Target sequence, a DUF2493 domain-containing protein from Xanthocytophaga: MRLAITGSRSIQECAELQEELERLPITEMIHGGAAGVDQLAAAWAISKGIKVTEIKPDYTTYGAGAPHIRNSEIVKQADKVLACWDGESKGTASTIKKAEANGKLLKVITYKPEKQIEQPPEQLELW

Starting nanobody (VHH) sequence: QVQLQESGGGLVQPGGSLRLSCAASGTIFRLNAMGWYRQAPGKERELVASIITEILIIYAESVEGRFTISRDNVKNTLYLQMNSLKPEDTAMYYCRDGYYDSWGQGTQVTVSS

This is the structural model for those sequences.
């Protein structure tokens, strides 16, 4: 199965993501090269010897629309899409909707961050 | 594995209403994305509405404001309330569970004067 991974940049660890990946018959992992979930899934796939395909935005061709076009290409190439979503990130929500519209959404793992109390907001945004 | 059975389709006049039901049985995860899809003659299957998560529900633009998707987790039943029906809504309607990639057999909706 060619599995696409999408998810929020704010998510730096997610045990449920790893548990789900271990259950799936993955032959190729496809991701967008973003921080957070993409990097967690890519590192896991490399550790298992699974082929990893990264599809980055082509800003030269598409300008500000590049992330949207890239996310559509990810859904197109994949057999299924697994998402790990903080409930807030709009880019992840958009890819989830594309996957569901194409009948490719496998699961959304919801991960709710709660730690913003002791850090300045700009430091949290660097995640 | 999950088994899905749709019901509630039929023949209705333009402006009428129907309520579709999808009974789910077998191994069920109540947080799975579940949705309604439709296929009209000569067209590709398209998404109508989906409950993806508790906070993410989507509708096709052509049905927004007219159709309402809902789920009864006690009865394991997905519903589609269809109001203000138009001839363009004529199609076979399918229920889907995204986790199992399971489809029902479909229920026909025909909107004709």
């Amino acid at each position: 199965m060619r599995l696409a991974i999408t998810g929020s940049r704010s998510i730096q660890e997610c045990a449920e993501l790893q548990e789900e990946l271990e259950r799936l018959p993955i032959t190729e992992m496809i991701h967008g090269g973003a921080a957070g979930v993409d990097q967690l899934a890519a590192a896991w796939a490399i550790s298992k010897g699974i082929k990893v395909t990264e599809i980055k935005p082509d800003y030269t061709t598409y300008g500000a629309g590049a992330p949207h076009i890239r996310n559509s290409e990810i859904v197109k190439q994949a057999d299924k899409v697994l998402a790990c979503w903080d409930g807030e990130s709009k880019g992840t929500a958009s890819t989830i909707k594309k996957a569901e519209a194409n009948g490719k959404l496998l699961k959304v793992i919801t991960y709710k961050p709660e730690k913003q109390i002791e850090q300045p907001p700009e430091q949290l945004e660097l995640w | 594995q999950v088994q899905l059975q749709e019901s509630g389709g039929g023949l209705v006049q333009p402006g009428g209403s129907l309520r579709l039901s999808c009974a789910a049985s077998g191994t069920i995860f109540r947080l799975n994305a579940m949705g309604w899809y439709r296929q009209a003659p000569g067209k590709e299957r398209e998404l109508v509405a989906s409950i993806i998560t508790e906070i993410l529900i989507i509708y096709a633009e052509s049905v927004e404001g007219r159709f309402t998707i809902s789920r009864d987790n006690v009865k394991n039943t997905l519903y589609l309330q269809m109001n203000s029906l138009k001839p363009e809504d004529t199609a076979m309607y399918y229920c889907r569970d995204g986790y199992y990639d399971s489809w029902g057999q479909g229920t026909q909706v025909t909107v004709s004067s």

The site centered on target E100, near the end of a helix, and the loop that follows it, G103 to K107. Binder framework residues Y37 and L47 met that helix, CDR2 stretched from it to target W85 and V108, and CDR3 reached the loop and target E20 and K80. Numbering is sequential along each chain and follows no antibody scheme. All structures here were computed, so every effect on binding is a prediction and none was measured.

## Variant 1: R96S and Y99I

In CDR3, R96 formed a salt bridge with target E100 and a hydrogen bond to the G103 backbone, close to the like-charged K80. Binder Y99 hydrogen-bonded to target E20 and lay against K107. Replacing both had a strongly negative predicted effect, and the starting design remained the template. No reliable pose emerged, plausibly because polar anchors were lost, but the blame could not be divided between the substitutions.

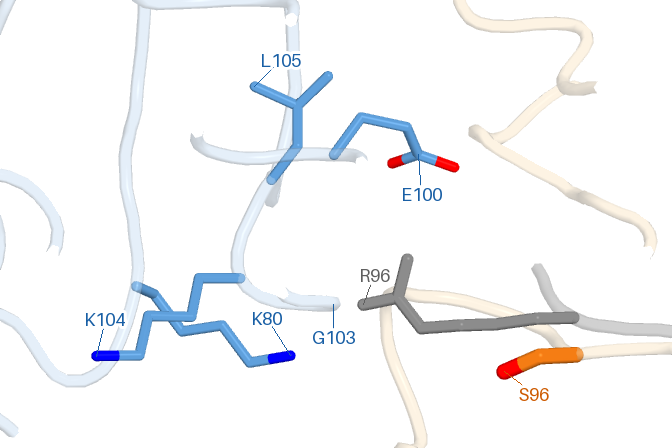
R96S near target K80, E100 and G103, with the old side chain gray, the new one orange and target residues blue. The close-ups each come from a single predicted structure, whose polar contacts are dashed; the text goes by what most predictions agree on, which may be fewer bonds.

## Variant 2: I52V and D101V

I52 in CDR2 touched target I96, E100 and L105, while D101 in CDR3 made a salt bridge with target K80. The pair was far inferior by the score. The complex could not be modeled with confidence. Valine trims a carbon at 52 and removes the charge at 101, and either loss might have been responsible.

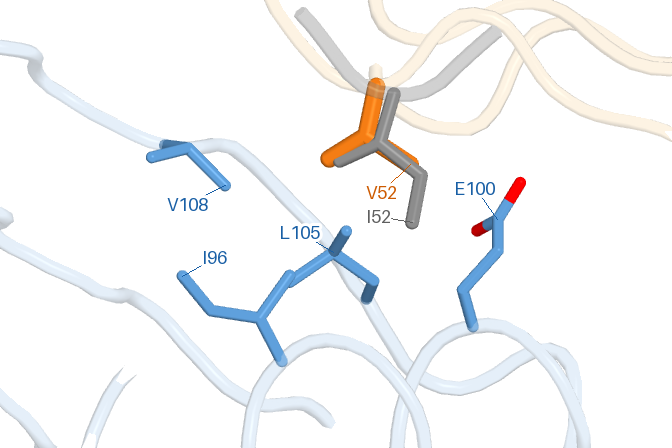
I52V with target I96, E100, L105 and V108.

## Variant 3: S50R

S50 in CDR2 sat against target E100 and hydrogen-bonded to it. With arginine there, the predicted effect was strongly negative, and the binder had no dependable placement. A positive charge beside glutamate looks attractive, but so long a side chain probably had no room.

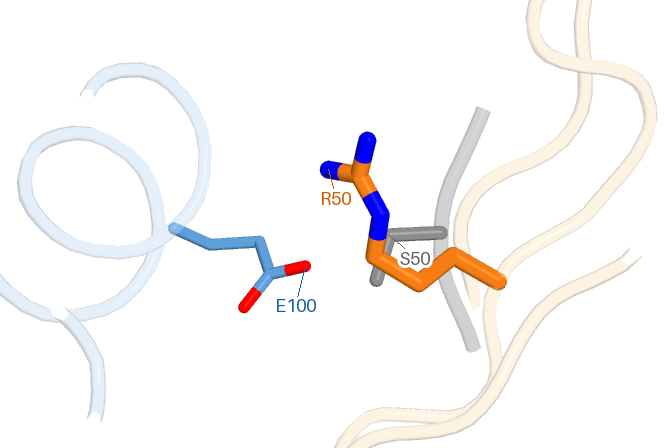
S50R beside target E100.

## Variant 4: S50N

Asparagine, polar and much shorter than arginine, replaced the same serine and its hydrogen bond to target E100. By the score, this variant was also far inferior. Its pose was uncertain, suggesting that the ability to hydrogen-bond was insufficient without serine's small size.

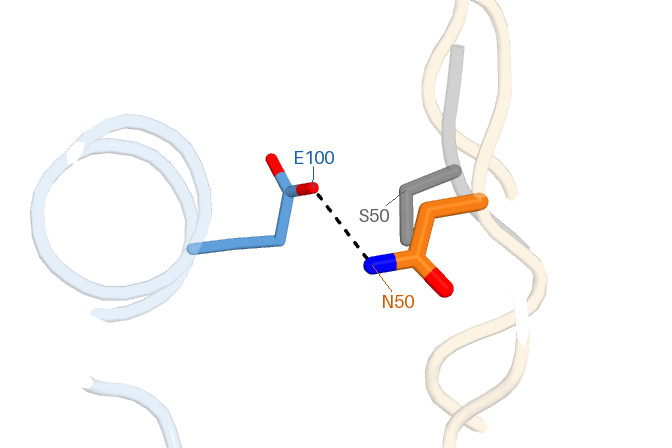
S50N beside target E100.

## Variant 5: I55W

I55 in CDR2 rested on target W85 and G87. The predicted effect of tryptophan was negative. The new ring contacted target T110 and K112 instead, and binder L56 lost its contact with target I96. The indole was probably too bulky for isoleucine's place and disturbed the neighboring packing.

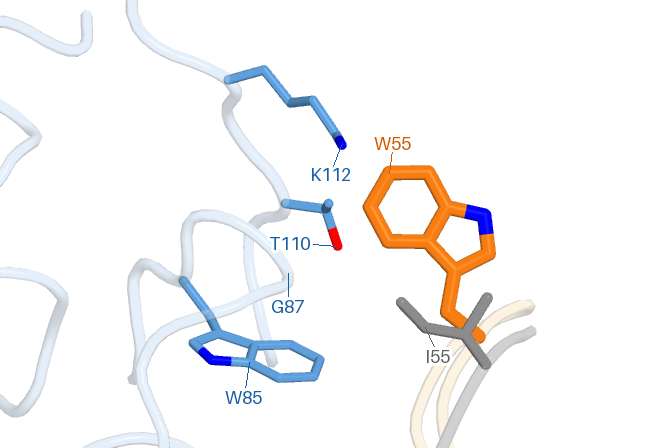
I55W with target W85, G87, T110 and K112.

## Variant 6: S50T

Threonine kept a hydroxyl like the one S50 offered target E100 and added a methyl group. The variant was inferior by the score, though less so than S50R or S50N. It still gave no trustworthy pose, so even one extra methyl may have crowded this position.

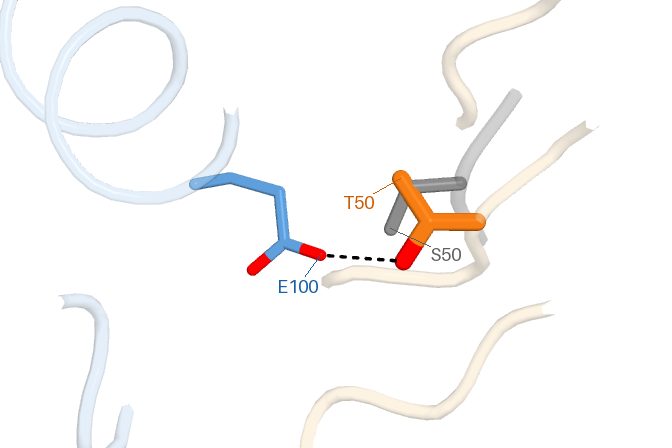
S50T beside target E100.

## Variant 7: Y99M

This substitution removed the CDR3 tyrosine that bonded to target E20 and leaned on K107. The predicted effect was negative. Methionine kept the K107 contact and made a backbone-to-backbone hydrogen bond with target L106, but the E20 bond was gone. Losing the ring and its hydroxyl likely cost more than the backbone bond returned.

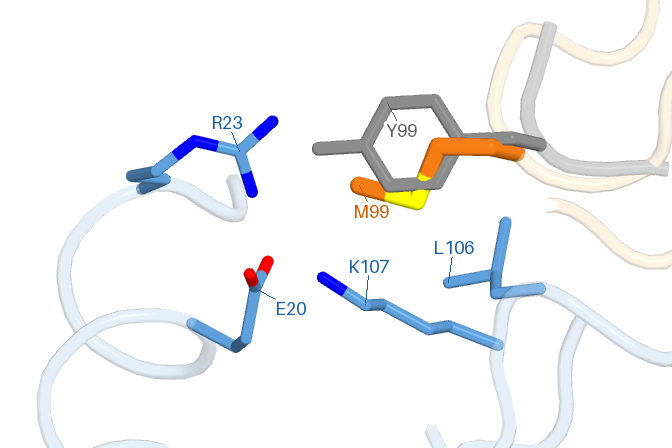
Y99M with target E20, R23, L106 and K107.

## Variant 8: I52L

I52, in contact with target I96, E100 and L105, became its isomer leucine. The result was far inferior by the score, with no convincing pose. Size and hydrophobicity hardly changed, so the position of the branch probably mattered, either for fitting the target or for shaping CDR2.

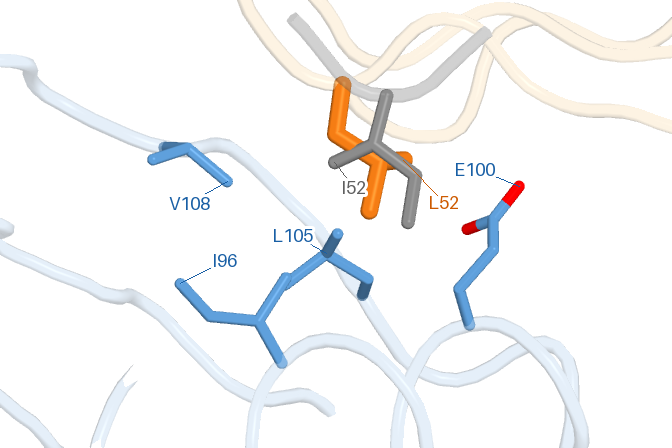
I52L with target I96, E100, L105 and V108.

## Variant 9: G98N

G98 in CDR3 only grazed target L105 and L106. Asparagine had a positive predicted effect, and this variant became the template. N98 lay against target L105 and hydrogen-bonded to its backbone and to E100, while binder Y99 gained packing against target E20. These additions apparently outweighed two losses: the salt bridge from binder R96 to E100, and the contact of binder I55 with target G87.

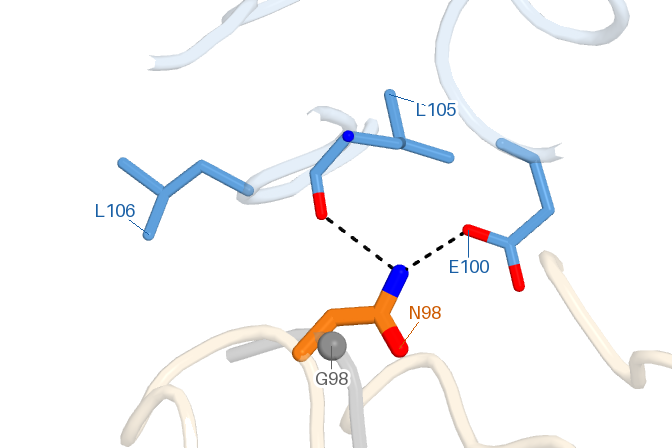
G98N with target E100, L105 and L106.

## Variant 10: S50R and I55A

In this template S50 still bonded to target E100, and I55 touched only target W85. Changing both left the variant far inferior by the score. No pose could be trusted. S50R had been very damaging alone and could account for this, leaving the effect of I55A unknown.

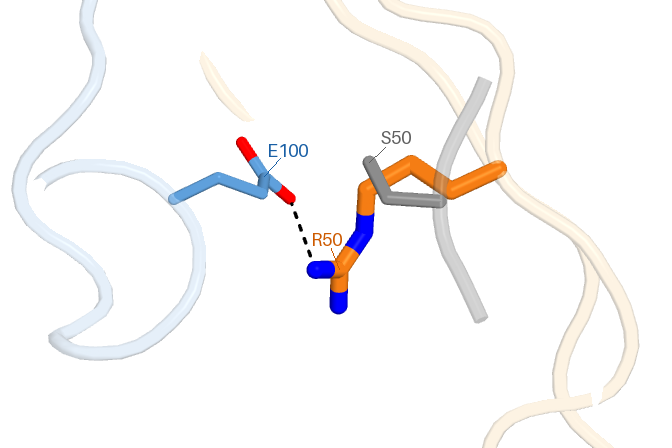
S50R next to target E100.

## Variant 11: T53L and N98G

T53 in CDR2 touched target V108, and N98 held its hydrogen bonds to target E100 and L105. With leucine at 53 and glycine restored at 98, the variant was superior by the score and became the template.

The pose shifted. L53 had no persistent target contact, and G98 merely brushed target K80, L105 and L106. In CDR1, N32 now met target K107, and R30 met target R23 despite their like charges, while binder I52 left target I96 and E100. This design differed from the start only by T53L, so leucine seemed to help indirectly, perhaps by changing how the binder sat.

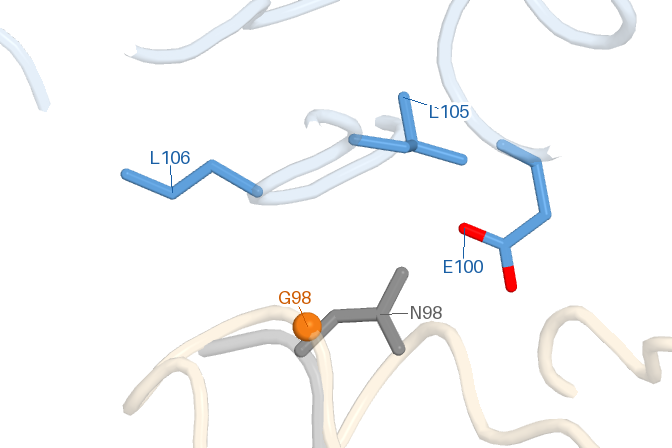
N98G with target E100, L105 and L106.

## Variant 12: I28T and L31D

Neither of these hydrophobic CDR1 residues had a lasting contact with the target. Making one polar and the other acidic had a strongly negative predicted effect, and the pose became unreliable. The contacts did not explain this, though one or both residues may have supported the loop's shape.

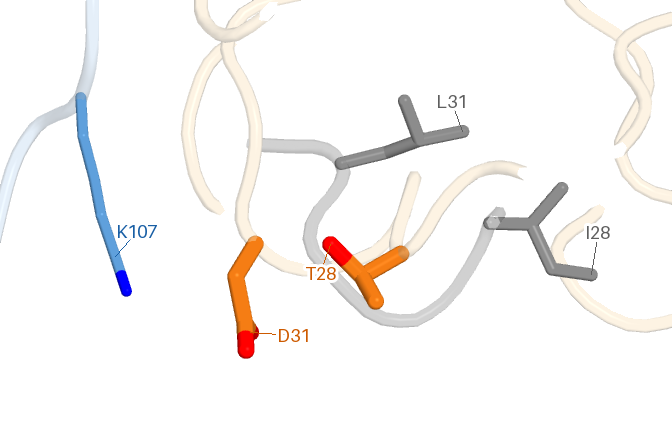
I28T and L31D near target K107, with the variant laid onto the template's pose.

## Variant 13: G98N

Asparagine again replaced G98, which skimmed target K80, L105 and L106, now with L53 present. This time it was far inferior by the score. N98 again bonded to target E100 and the L105 backbone, and binder L56 regained target I96. However, binder A33 lost target L105, and binder Y37 lost both its bond to the E100 backbone and its contact with target G103. In this setting, the asparagine's bonds seemed to come at the expense of more useful ones.

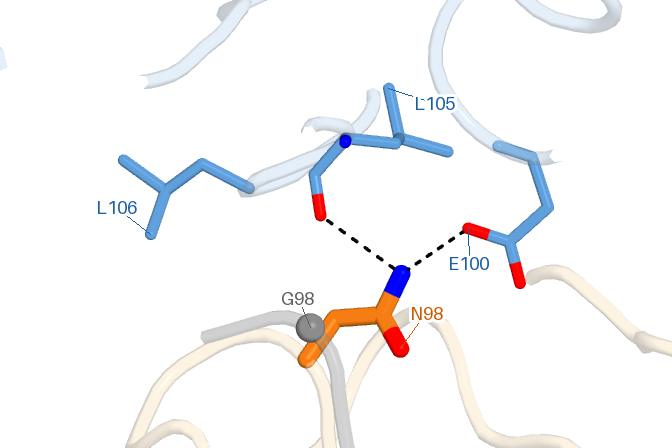
G98N beside target E100, L105 and L106.

## Variant 14: Y99V

Y99 now lay against target E20, L106 and K107, with hydrogen bonds to E20 and, through its backbone, to L106. The predicted effect of valine was strongly negative. No clear pose was found, and a short, β-branched side chain probably could not span the surface that tyrosine covered.

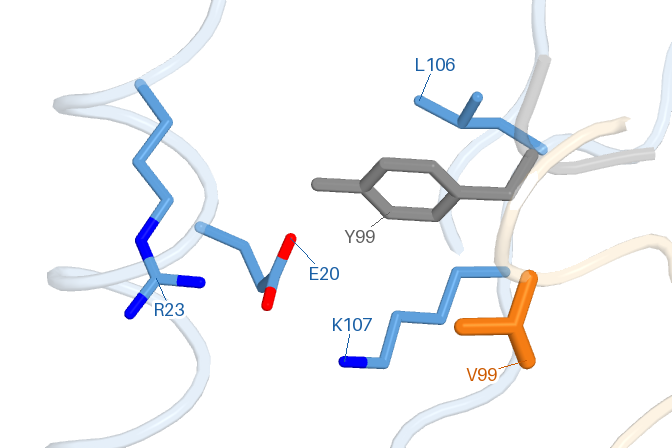
Y99V with target E20, R23, L106 and K107.

## Variant 15: A33V

A33 in CDR1 touched target L105. Valine proved superior by the score and joined L53 in the template. V33 reached both L105 and K107 on the target, and the pose shifted. Binder R96 gained a hydrogen bond to the L105 backbone, and binder Y99 traded packing against target L106 for packing and hydrogen bonding with R23. Binder R30 moved away from R23. Fuller hydrophobic packing and relief of that charge repulsion were both plausible reasons.

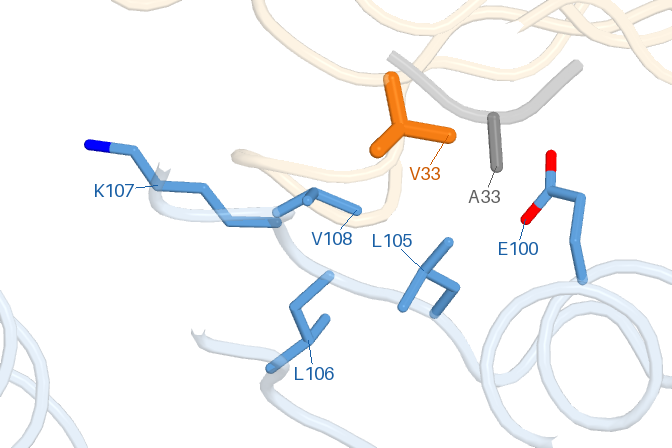
A33V with target E100 and L105 through V108.

## Variant 16: L56M and Y99K

L56 in CDR2 touched target W85, while Y99 contacted target E20, R23 and K107 and bonded to the L106 backbone. The combined predicted effect was about neutral, so the template was kept. M56 reached target W85, A93, I96 and K97, and binder D101 gained packing against target K80. K99 kept its backbone bonds to R23 and L106, but lost E20 and put a positive charge near K107. A gain at 56 may have offset a loss at 99, though neither was tested alone.

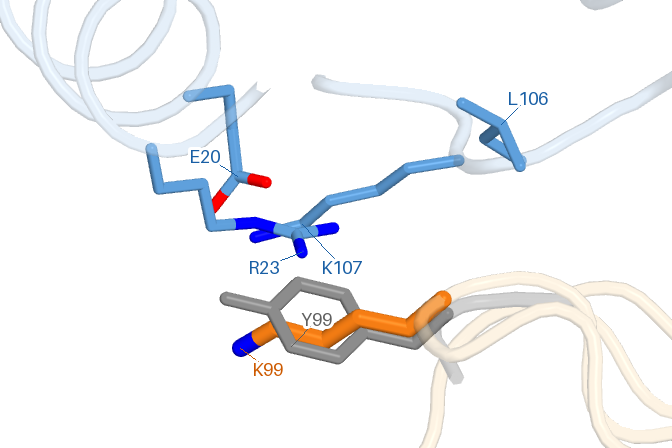
Y99K with target E20, R23, L106 and K107.

## Variant 17: G98N

With V33 and L53 in place, G98 made only glancing contact with target L105 and L106. Asparagine came out roughly level by the score and was not carried forward. It formed its usual bonds to target E100 and the L105 backbone, but the pose shifted. Binder Y37 lost its E100 backbone bond and G103 contact, and binder L47 lost E100. Binder R30 returned beside target R23, and binder Y99 regained packing against L106. The gains and losses apparently canceled.

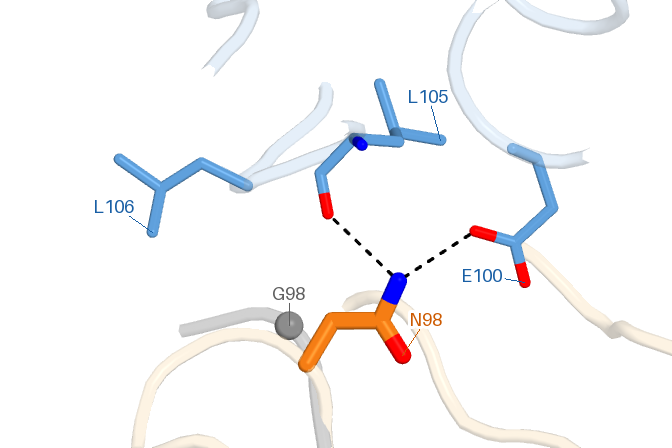
G98N near target E100, L105 and L106.

## Variant 18: S50R

S50 still lay against target E100 and hydrogen-bonded to it when arginine was introduced on this template. Once more the predicted effect was strongly negative, with no credible pose. The shifts in the binder's position had presumably opened no extra room here.

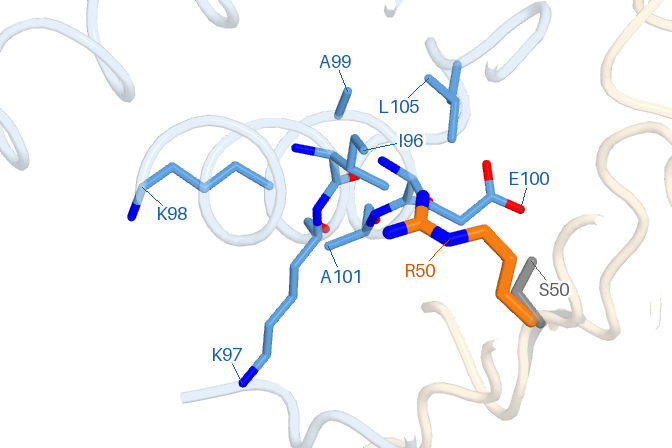
S50R among target I96 through A101 and L105, with the variant laid onto the template's pose.

## The final design

The best design carried A33V and T53L. It was far superior to the start by the score, and its interface was predicted with confidence.

Final sequence: QVQLQESGGGLVQPGGSLRLSCAASGTIFRLNVMGWYRQAPGKERELVASIILEILIIYAESVEGRFTISRDNVKNTLYLQMNSLKPEDTAMYYCRDGYYDSWGQGTQVTVSS

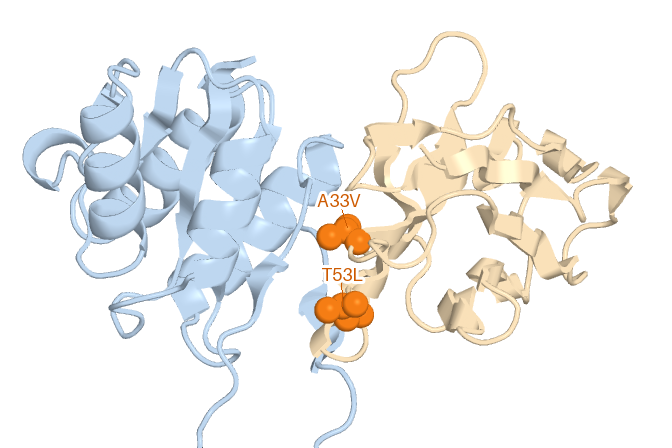
The final complex, with the target pale blue, the binder pale orange and the A33V and T53L side chains as orange spheres.

The predictions favor a binder that surrounds target E100 with hydrogen bonds from Y37 and S50, a salt bridge from R96, and packing from L47 and I58. Position 50 is best left as serine, since every larger residue tried was inferior. Along the target's G103 to V108 stretch, they favor valine at binder position 33 and hydrogen bonds to the target backbone from N32, R96 and Y99. Tyrosine at 99 also reaches target E20 and R23, and binder D101 supplies a negative charge for target K80.

In CDR2, the models favor isoleucine at 52, leucine at 53 despite its lack of steady contact, and aliphatic side chains at 55 and 56 against target W85. They argue against tryptophan at 55, valine or methionine at 99, and making 28 and 31 polar together. Glycine is the safer choice at 98 once L53 is present: asparagine made the same hydrogen bonds on every template, but its predicted value seemed to depend on which other contacts it displaced.